The binder covers a mixed surface on the polymerase beta nucleotidyltransferase domain-containing protein from Nitrospirota. It takes in a helix with exposed hydrophobic side chains and an arginine, a cluster of aspartates in and beside the strands, and further helices that mingle nonpolar and charged groups.

Target sequence: MDDHALIEYLNKSVPGLISLYRFGSQTKGTARLDRDVDLAVLARDPIPAIRRFELAQDIAIQLRRDVDLVDLRSASTVMRMQVLSTGTCLNAPDEQARREFEMYVYSDYGRLNEERRDILKRIAESGVVYGLRCHPQ

The starting design is an 81-residue minibinder that meets this surface mainly through its first two helices.

Starting sequence: GLSPEQARRFYRAELKSFKKELRFLVEEMDGMSNESVAEELEAFAAQVEPPALKEMVQEIIAAGPNIKPAARAILRELEAQ

A model of the two together, with the target as the first chain:
């Protein structure tokens, strides 16, 4: 199944489809057996969980592989960032809405990055790691 | 439809997605405040449909100062299944 057929199917099946991504870990070890196809979709409105499951099953039949389908409208910031940082946009029927969403995700994740830098800086300066005190000489 | 078999498949798919999202959070949470971890989990709980999974997230949030070890423990239990 090529990307055109996948996006065409989702356009017909998901009202207000904005963009489609394929994403996943870059695991290269002995766990390279038939892993799930990880797909993410952004639509104008959240996709109900049962509908998302039905879509994933329909795609899995065509691909003859297990499919994990993420709804980016409903996903947490960490999950959204995993999709954007490890994934590729396969198609975007609404390119402007896609860009706006991605900018929002990067901005929101930027808040977490500033927090992370502050926390890690304090650990490095004090030598404290989760209640275990280390005193670098 | 919602045959008993389809309901089981739906739950397994939701559990798989839940484990994946929780795993990503656990991988990132050491660089987050407990408050930010709770916010991510609250958003996640609002989107999770099976009541058992929603309750599990709420138990993690309820751990308060221990939210990070609670999240790690729950993930470990789910992955052992």
């Amino acid at each position: 199944m090529d990307d055109h057929a996948l996006i065409e199917y989702l356009n017909k099946s998901v009202p207000g489809l904005i963009s489609l991504y394929r994403f996943g870990s870059q695991t290269k070890g002995t766990a390279r057996l038939d892993r799930d196809v990880d797909l993410a979709v952004l639509a104008r409105d959240p996709i109900p969980a049962i509908r998302r499951f039905e879509l994933a099953q329909d795609i899995a039949i065509q691909l003859r592989r297990d499919v994990d389908l993420v709804d980016l409208r409903s996903a947490s910031t960490v999950m959204r960032m995993q999709v954007l940082s490890t994934g590729t946009c396969l198609n975007a029927p609404d390119e402007q809405a896609r860009r706006e969403f991605e900018m929002y995700v990067y901005s929101d994740y930027g808040r977490l990055n500033e927090e992370r830098r502050d926390i890690l800086k304090r650990i490095a300066e004090s030598g404290v790691v989760y209640g275990l005190r280390c005193h670098p000489q | 439809g919602l045959s008993p078999e389809q309901a089981r498949r739906f739950y397994r798919a939701e559990l798989k997605s839940f484990k994946k999202e929780l795993r990503f959070l656990v991988e990132e949470m050491d660089g987050m405040s407990n408050e930010s971890v709770a916010e991510e989990l609250e958003a996640f709980a609002a989107q999770v449909e099976p009541p058992a999974l929603k309750e599990m997230v709420q138990e993690i949030i309820a751990a308060g100062p221990n939210i990070k070890p609670a999240a790690r423990a729950i993930l470990r239990e789910l992955e052992a299944q």

All structures here are computed, and each mutation's effect is inferred from the modelled interface rather than measured. Every mutant is built on, and compared with, the best binder so far, called the working design.

## Mutant 1: Lys16His/Glu40Lys

Lys16His/Glu40Lys ranks far lower than the starting design. Originally, Lys16 in helix 1 forms a salt bridge with target Asp36, while Glu40 in helix 2 hydrogen-bonds to the target backbone at Thr77 and Val78. The mutant cannot be placed reliably on the target. Lysine cannot accept hydrogen bonds as glutamate does, and histidine is mostly uncharged, so either mutation could be responsible.

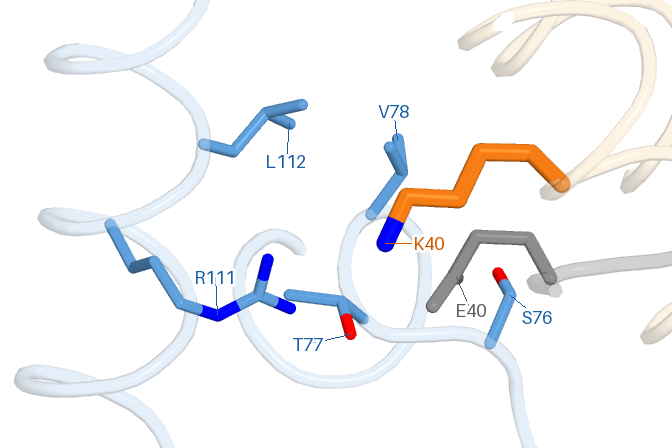
Glu40Lys beside target Ser76, Thr77 and Val78, with the old side chain gray, the new one orange and target residues blue. These views use one predicted model apiece and draw its polar contacts as dashes; a bond that most other predictions lack is treated as absent in the text.

## Mutant 2: Arg9His/Val48Phe

Predicted affinity is much higher with Arg9His/Val48Phe, which becomes the working design. His9 in helix 1 keeps the arginine's packing against target Phe53 and adds a hydrogen bond to target Gln57. Binder loop residue 48 makes no lasting contact before or after.

Elsewhere, binder Glu40 gains packing against target Leu112, and the backbone of binder Gln47 bonds to target Arg52. Binder Gly31 and Ser33 lose hydrogen bonds to target Arg116 and Glu115. The binder seems to settle differently, and neither mutation can be credited alone.

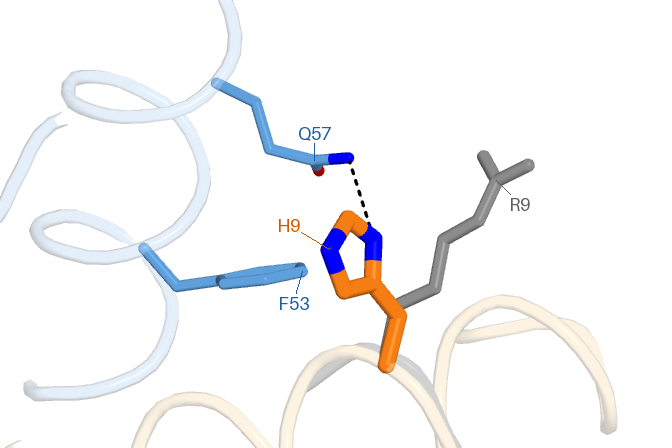
Arg9His with target Phe53 and Gln57.

## Mutant 3: Phe10Leu

Phe10Leu is predicted to weaken binding greatly. The phenylalanine in helix 1 spans target Ala49, Ile50 and Phe53, whereas leucine reaches only Phe53. Both are hydrophobic, so the loss probably reflects poorer coverage of this patch.

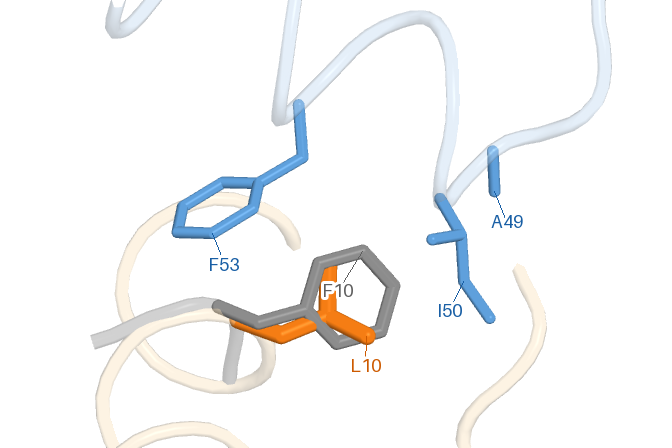
Phe10Leu with target Ala49, Ile50 and Phe53.

## Mutant 4: Phe24Asn

The predicted effect of Phe24Asn is strongly negative. Phe24, further along helix 1, rests against target Met79 and Gln82. The mutant's placement is too uncertain to read new contacts, but a small polar amide is presumably a poor substitute for a broad ring.

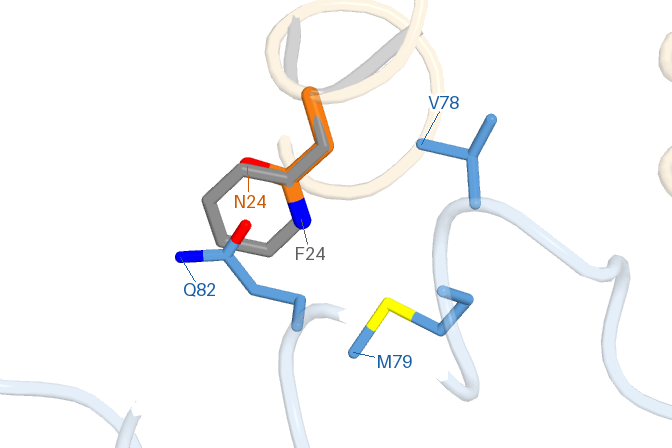
Phe24Asn, overlaid on the working design's pose, with target Val78, Met79 and Gln82.

## Mutant 5: Glu21Phe

Glu21Phe ranks far lower. Glu21 in helix 1 lies against target Met79, while the phenylalanine only grazes that residue and target Ser76. Binder Met32 gains contact with target Val78 as binder Glu28 loses it, and hydrogen bonds to target Thr77 and Arg52 disappear. The rigid ring may disturb how the binder sits.

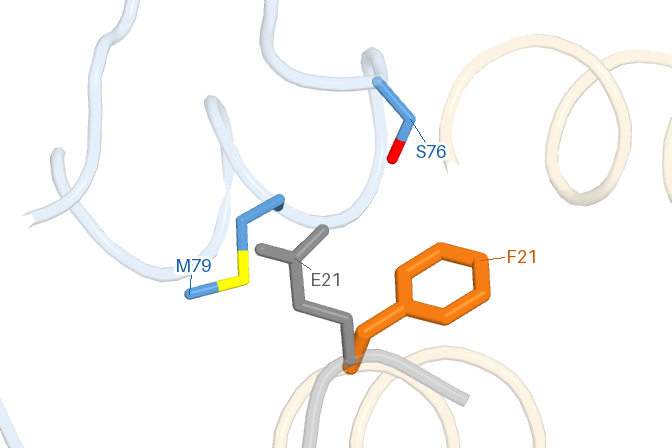
Glu21Phe with target Ser76 and Met79.

## Mutant 6: Glu14Leu/Glu21Arg

With Glu14Leu/Glu21Arg, predicted affinity is much lower. Glu14 in helix 1 forms a salt bridge with target Arg52, but leucine finds no stable partner. Arg21 stays against target Met79 and adds a salt bridge to target Asp68, while binder Glu40 loses a hydrogen bond to target Thr77. A new charge pair evidently does not guarantee a net gain, though the two mutations' effects cannot be separated.

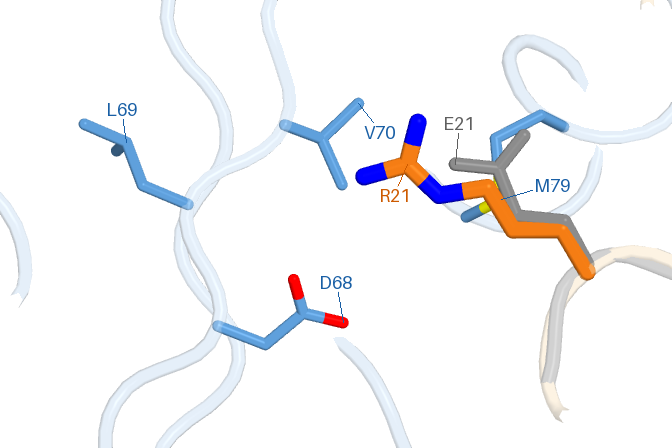
Glu21Arg with target Asp68, Val70 and Met79.

## Mutant 7: Lys16Arg/Ser36Tyr

Lys16Arg/Ser36Tyr is predicted to weaken binding. Arg16 preserves the salt bridge to target Asp36. In helix 2, Ser36 only brushes target Leu112, whereas tyrosine lies against both Leu112 and its neighbor Arg111. These retained and added contacts do not explain the decline.

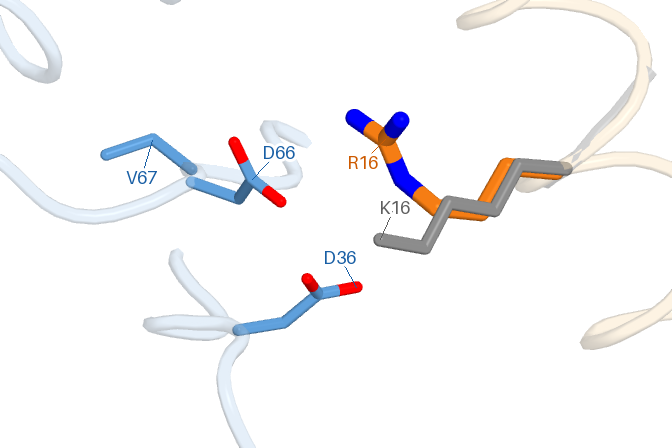
Lys16Arg with target Asp36, Asp66 and Val67.

## Mutant 8: Phe10Trp/Ala43Gln

Phe10Trp/Ala43Gln ranks lower than the working design. Tryptophan still covers target Ile50 and Phe53 but loses Ala49. Gln43 in helix 2 keeps the alanine's contact with target Ser76 and also reaches target Ala75, hydrogen-bonding to its backbone. Meanwhile, binder Arg23 comes close to target Arg32. Charge repulsion or the altered ring fit might outweigh the added contacts.

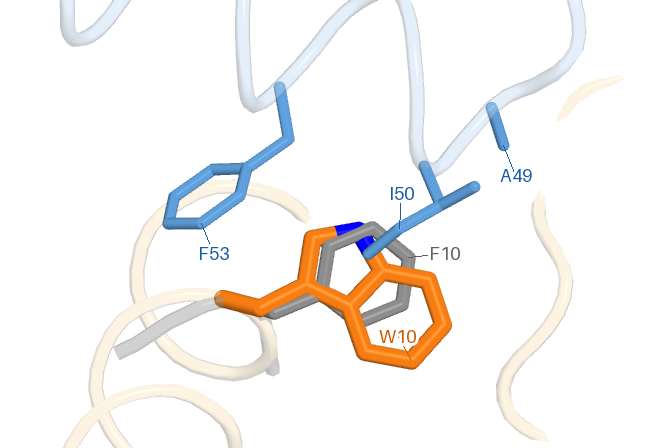
Phe10Trp with target Ala49, Ile50 and Phe53.

## Mutant 9: Glu40Tyr

Glu40Tyr has a large negative predicted effect. The glutamate hydrogen-bonds to target Ser76 and Thr77 and to the backbone of Thr77 and Val78. Tyrosine still touches target Ser76 and Val78 but makes none of these bonds, and binder Gln47 loses its bond to target Arg52. A carboxylate probably suits this spot because backbone NH groups at the start of a target helix need acceptors.

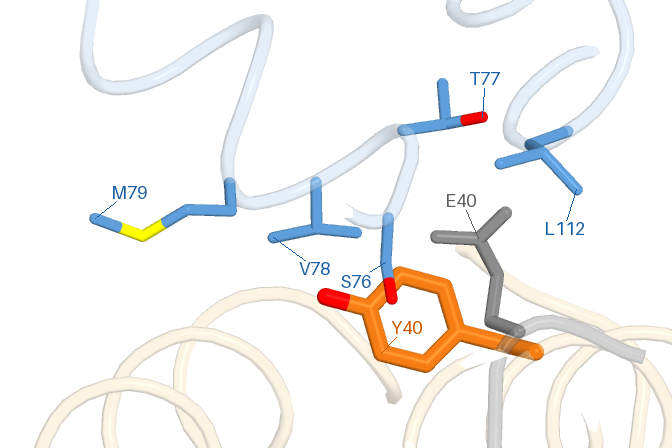
Glu40Tyr with target Ser76, Thr77, Val78 and Leu112.

## Mutant 10: Phe24Trp

Predicted affinity is lower for Phe24Trp. The larger ring keeps the contacts with target Met79 and Gln82 and extends to target Phe23 and Ser25. The contacts alone do not account for the loss, although the extra bulk may fit awkwardly.

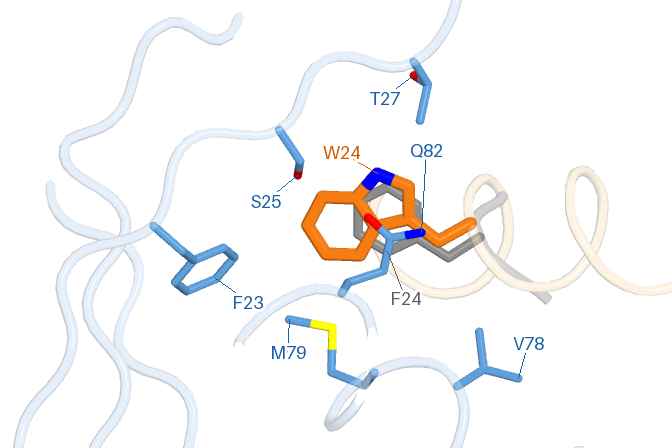
Phe24Trp with target Phe23, Ser25, Met79 and Gln82.

## Mutant 11: Glu14Lys/Lys20Ala

Glu14Lys/Lys20Ala is predicted to weaken binding sharply, and no dependable arrangement of the complex emerges. Lys14 puts a positive charge where glutamate paired with target Arg52. Ala20 removes the helix 1 lysine that bridged target Asp38 and Asp68. Both plausibly spoil the charge match, in unknown proportions.

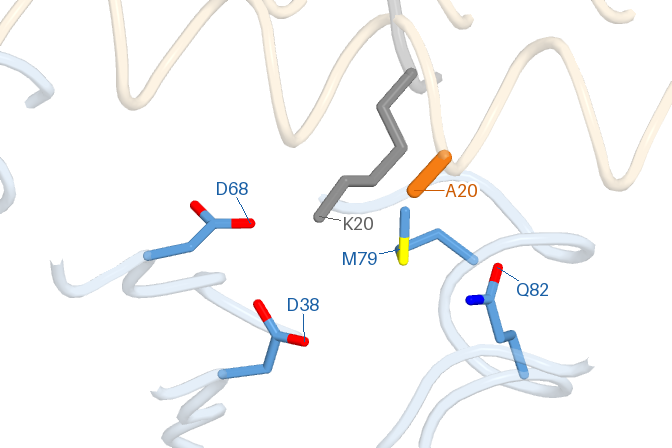
Lys20Ala with target Asp38 and Asp68.

## Mutant 12: Glu21Gln

Glu21Gln ranks higher and is carried forward. Both side chains lie against target Met79, so no new contact explains the gain. Glutamine keeps the shape and flexibility of glutamate, unlike the earlier phenylalanine, while shedding a charge that may be unwelcome near this methionine and target Asp68.

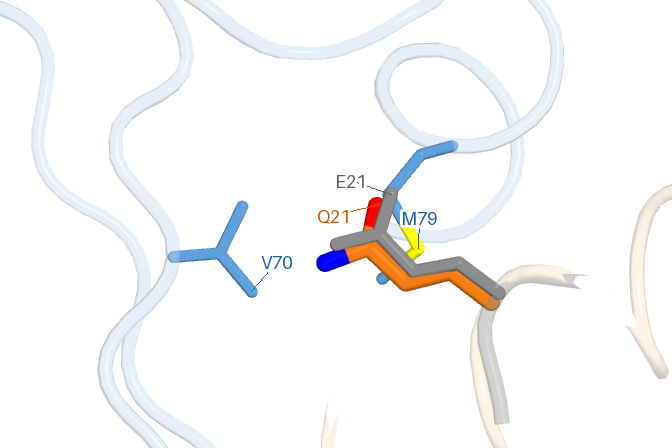
Glu21Gln with target Val70 and Met79.

## Mutant 13: Lys20Arg/Glu28Ala

Lys20Arg/Glu28Ala leaves predicted affinity about the same, and the working design stands. Arg20 retains the salt bridges to target Asp38 and Asp68 and adds packing against target Phe23 and Asp68. Ala28 in helix 1 still touches target Val78 but gives up hydrogen bonds to target Tyr109 and Asn113 and a salt bridge to target Arg116. Either those polar contacts contribute little, or the arginine offsets their loss.

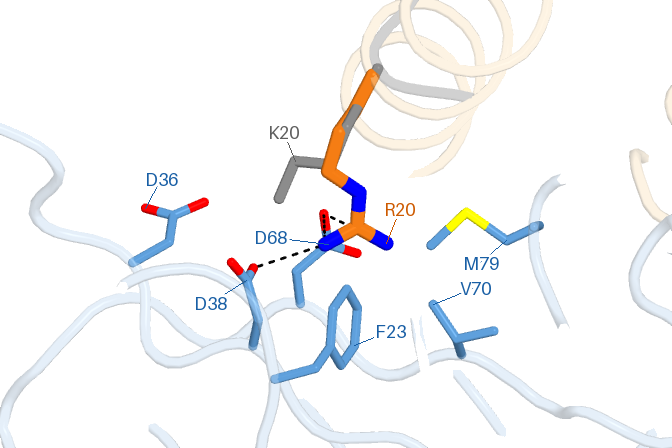
Lys20Arg with target Phe23, Asp38 and Asp68.

## Mutant 14: Glu14Ile

For Glu14Ile, the predicted effect is strongly negative. Isoleucine trades the salt bridge with target Arg52 for contact with target Phe53. Binder His9 and Ala13 lose their packing against that ring, and binder Phe10 loses target Ala49. This single mutation suggests that the salt bridge helps hold the early part of helix 1 in place.

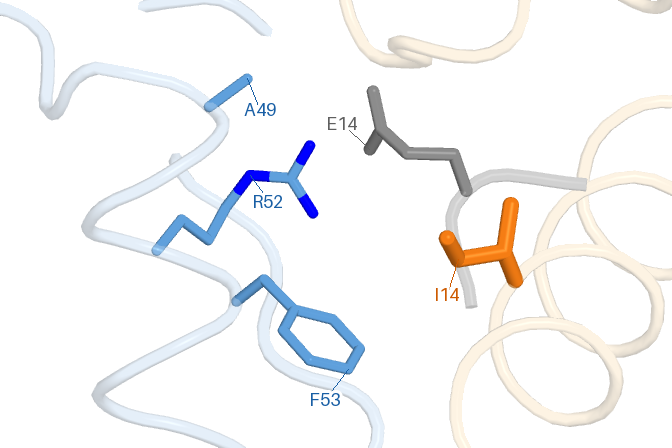
Glu14Ile with target Ala49, Arg52 and Phe53.

## Mutant 15: Phe44Ile

Phe44Ile is predicted to strengthen binding and joins the working design. Either side chain at this helix 2 position only skims target Ser76, so direct contacts do not explain the improvement. Better packing within the binder is one possibility.

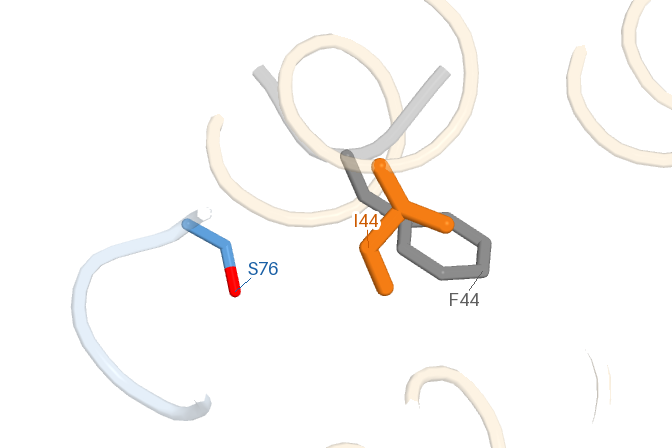
Phe44Ile with target Ser76.

## Mutant 16: Ala13Ser/Gln47Tyr

Ala13Ser/Gln47Tyr ranks about level with the working design and is not kept. Ser13 touches target Phe53 as alanine does. In helix 2, Tyr47 retains the backbone hydrogen bond to target Arg52 and the contact with target Ser74. It adds packing against target Arg52, Asp71 and Ala75, plus hydrogen bonds to the first two. Binder Ser17, however, loses its hydrogen bond to target Asp68, so gains and losses may cancel.

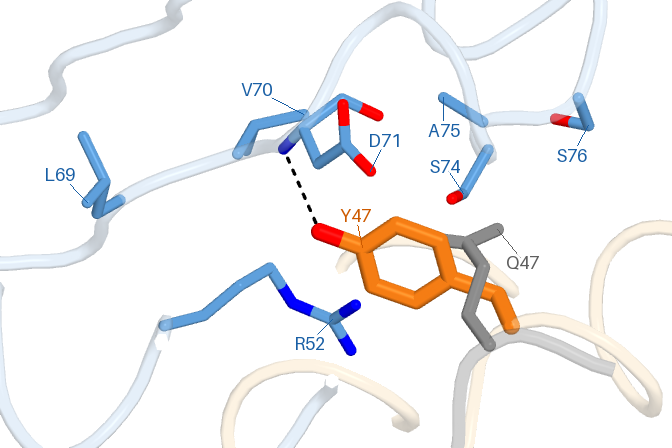
Gln47Tyr with target Arg52, Asp71, Ser74 and Ala75.

## Mutant 17: Phe24Tyr

The predicted effect of Phe24Tyr is roughly neutral, so phenylalanine stays. Tyrosine rests against the same target residues, Met79 and Gln82. Taken with the asparagine and tryptophan mutants, this suggests that a single aromatic ring fits well and the hydroxyl adds little.

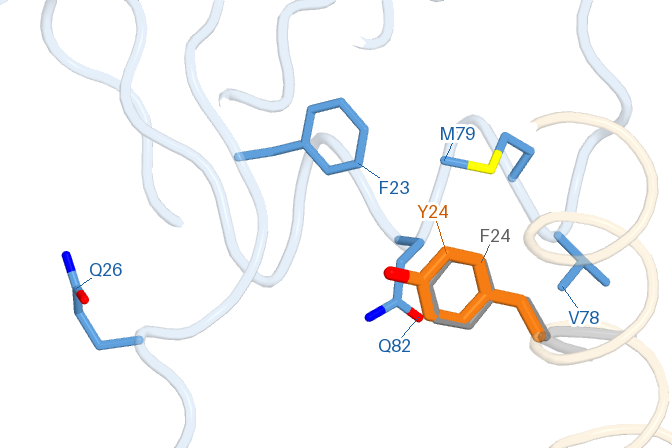
Phe24Tyr with target Val78, Met79 and Gln82.

## Mutant 18: Phe24Asp/Glu28Ala

Predicted affinity is far lower with Phe24Asp/Glu28Ala. Asp24 keeps contact with target Gln82 but loses Met79. Ala28 forfeits the glutamate's polar bonds and scarcely reaches target Val78, Tyr109 and Asn113. Binder Ser17 also loses its bond to target Asp68, and binder Glu40 its packing against target Ser76. Losing the ring fits the result for Phe24Asn, but Glu28Ala is never tested alone and may contribute.

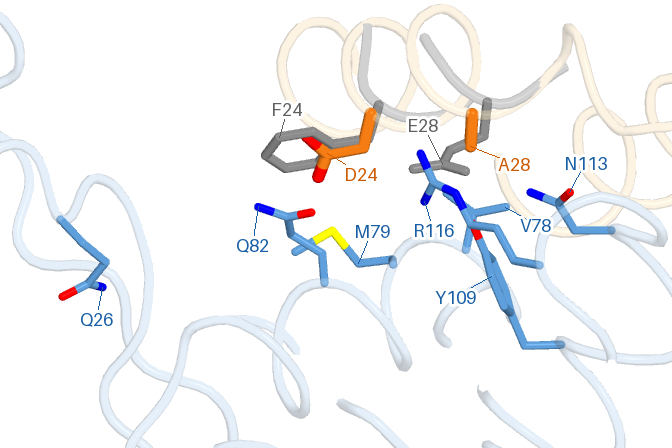
Phe24Asp/Glu28Ala with target Val78, Met79, Gln82, Tyr109, Asn113 and Arg116.

## The final design and what the target favors

The best design carries Arg9His/Glu21Gln/Phe44Ile/Val48Phe and ranks far higher than the start, with a confidently predicted interface.

Final sequence: GLSPEQARHFYRAELKSFKKQLRFLVEEMDGMSNESVAEELEAIAAQFEPPALKEMVQEIIAAGPNIKPAARAILRELEAQ

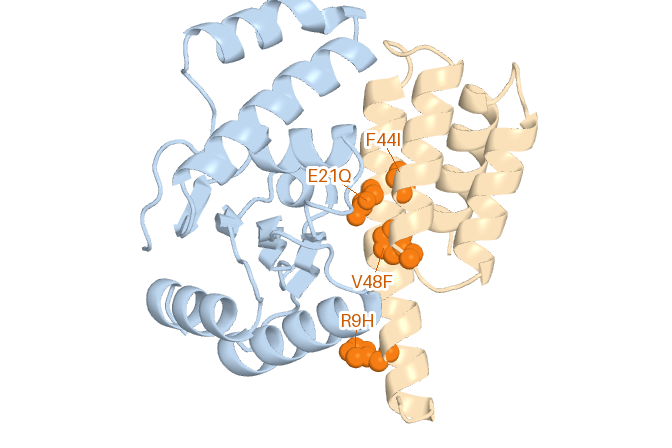
The final complex, with the target pale blue, the binder pale orange and side chains that differ from the start as orange spheres.

The predictions favor two aromatic anchors on binder helix 1: phenylalanine at position 10 over target Ala49, Ile50 and Phe53, and phenylalanine or tyrosine at 24 against target Met79 and Gln82. They also favor glutamate at 14, paired with target Arg52, and at 40, hydrogen-bonded along target Ser76 to Val78. Positive side chains at binder positions 16 and 20 match the target's aspartates, though that evidence comes only from double mutants.

Around these anchors, the preferred binder has neutral glutamine at 21, isoleucine at 44, and His9 together with Phe48. The predictions argue against shrinking either aromatic anchor, placing tryptophan at 24 or phenylalanine at 21, and removing the carboxylate at 14 or 40. Bulkier side chains that merely touch more of the target bring no dependable gain in predicted affinity.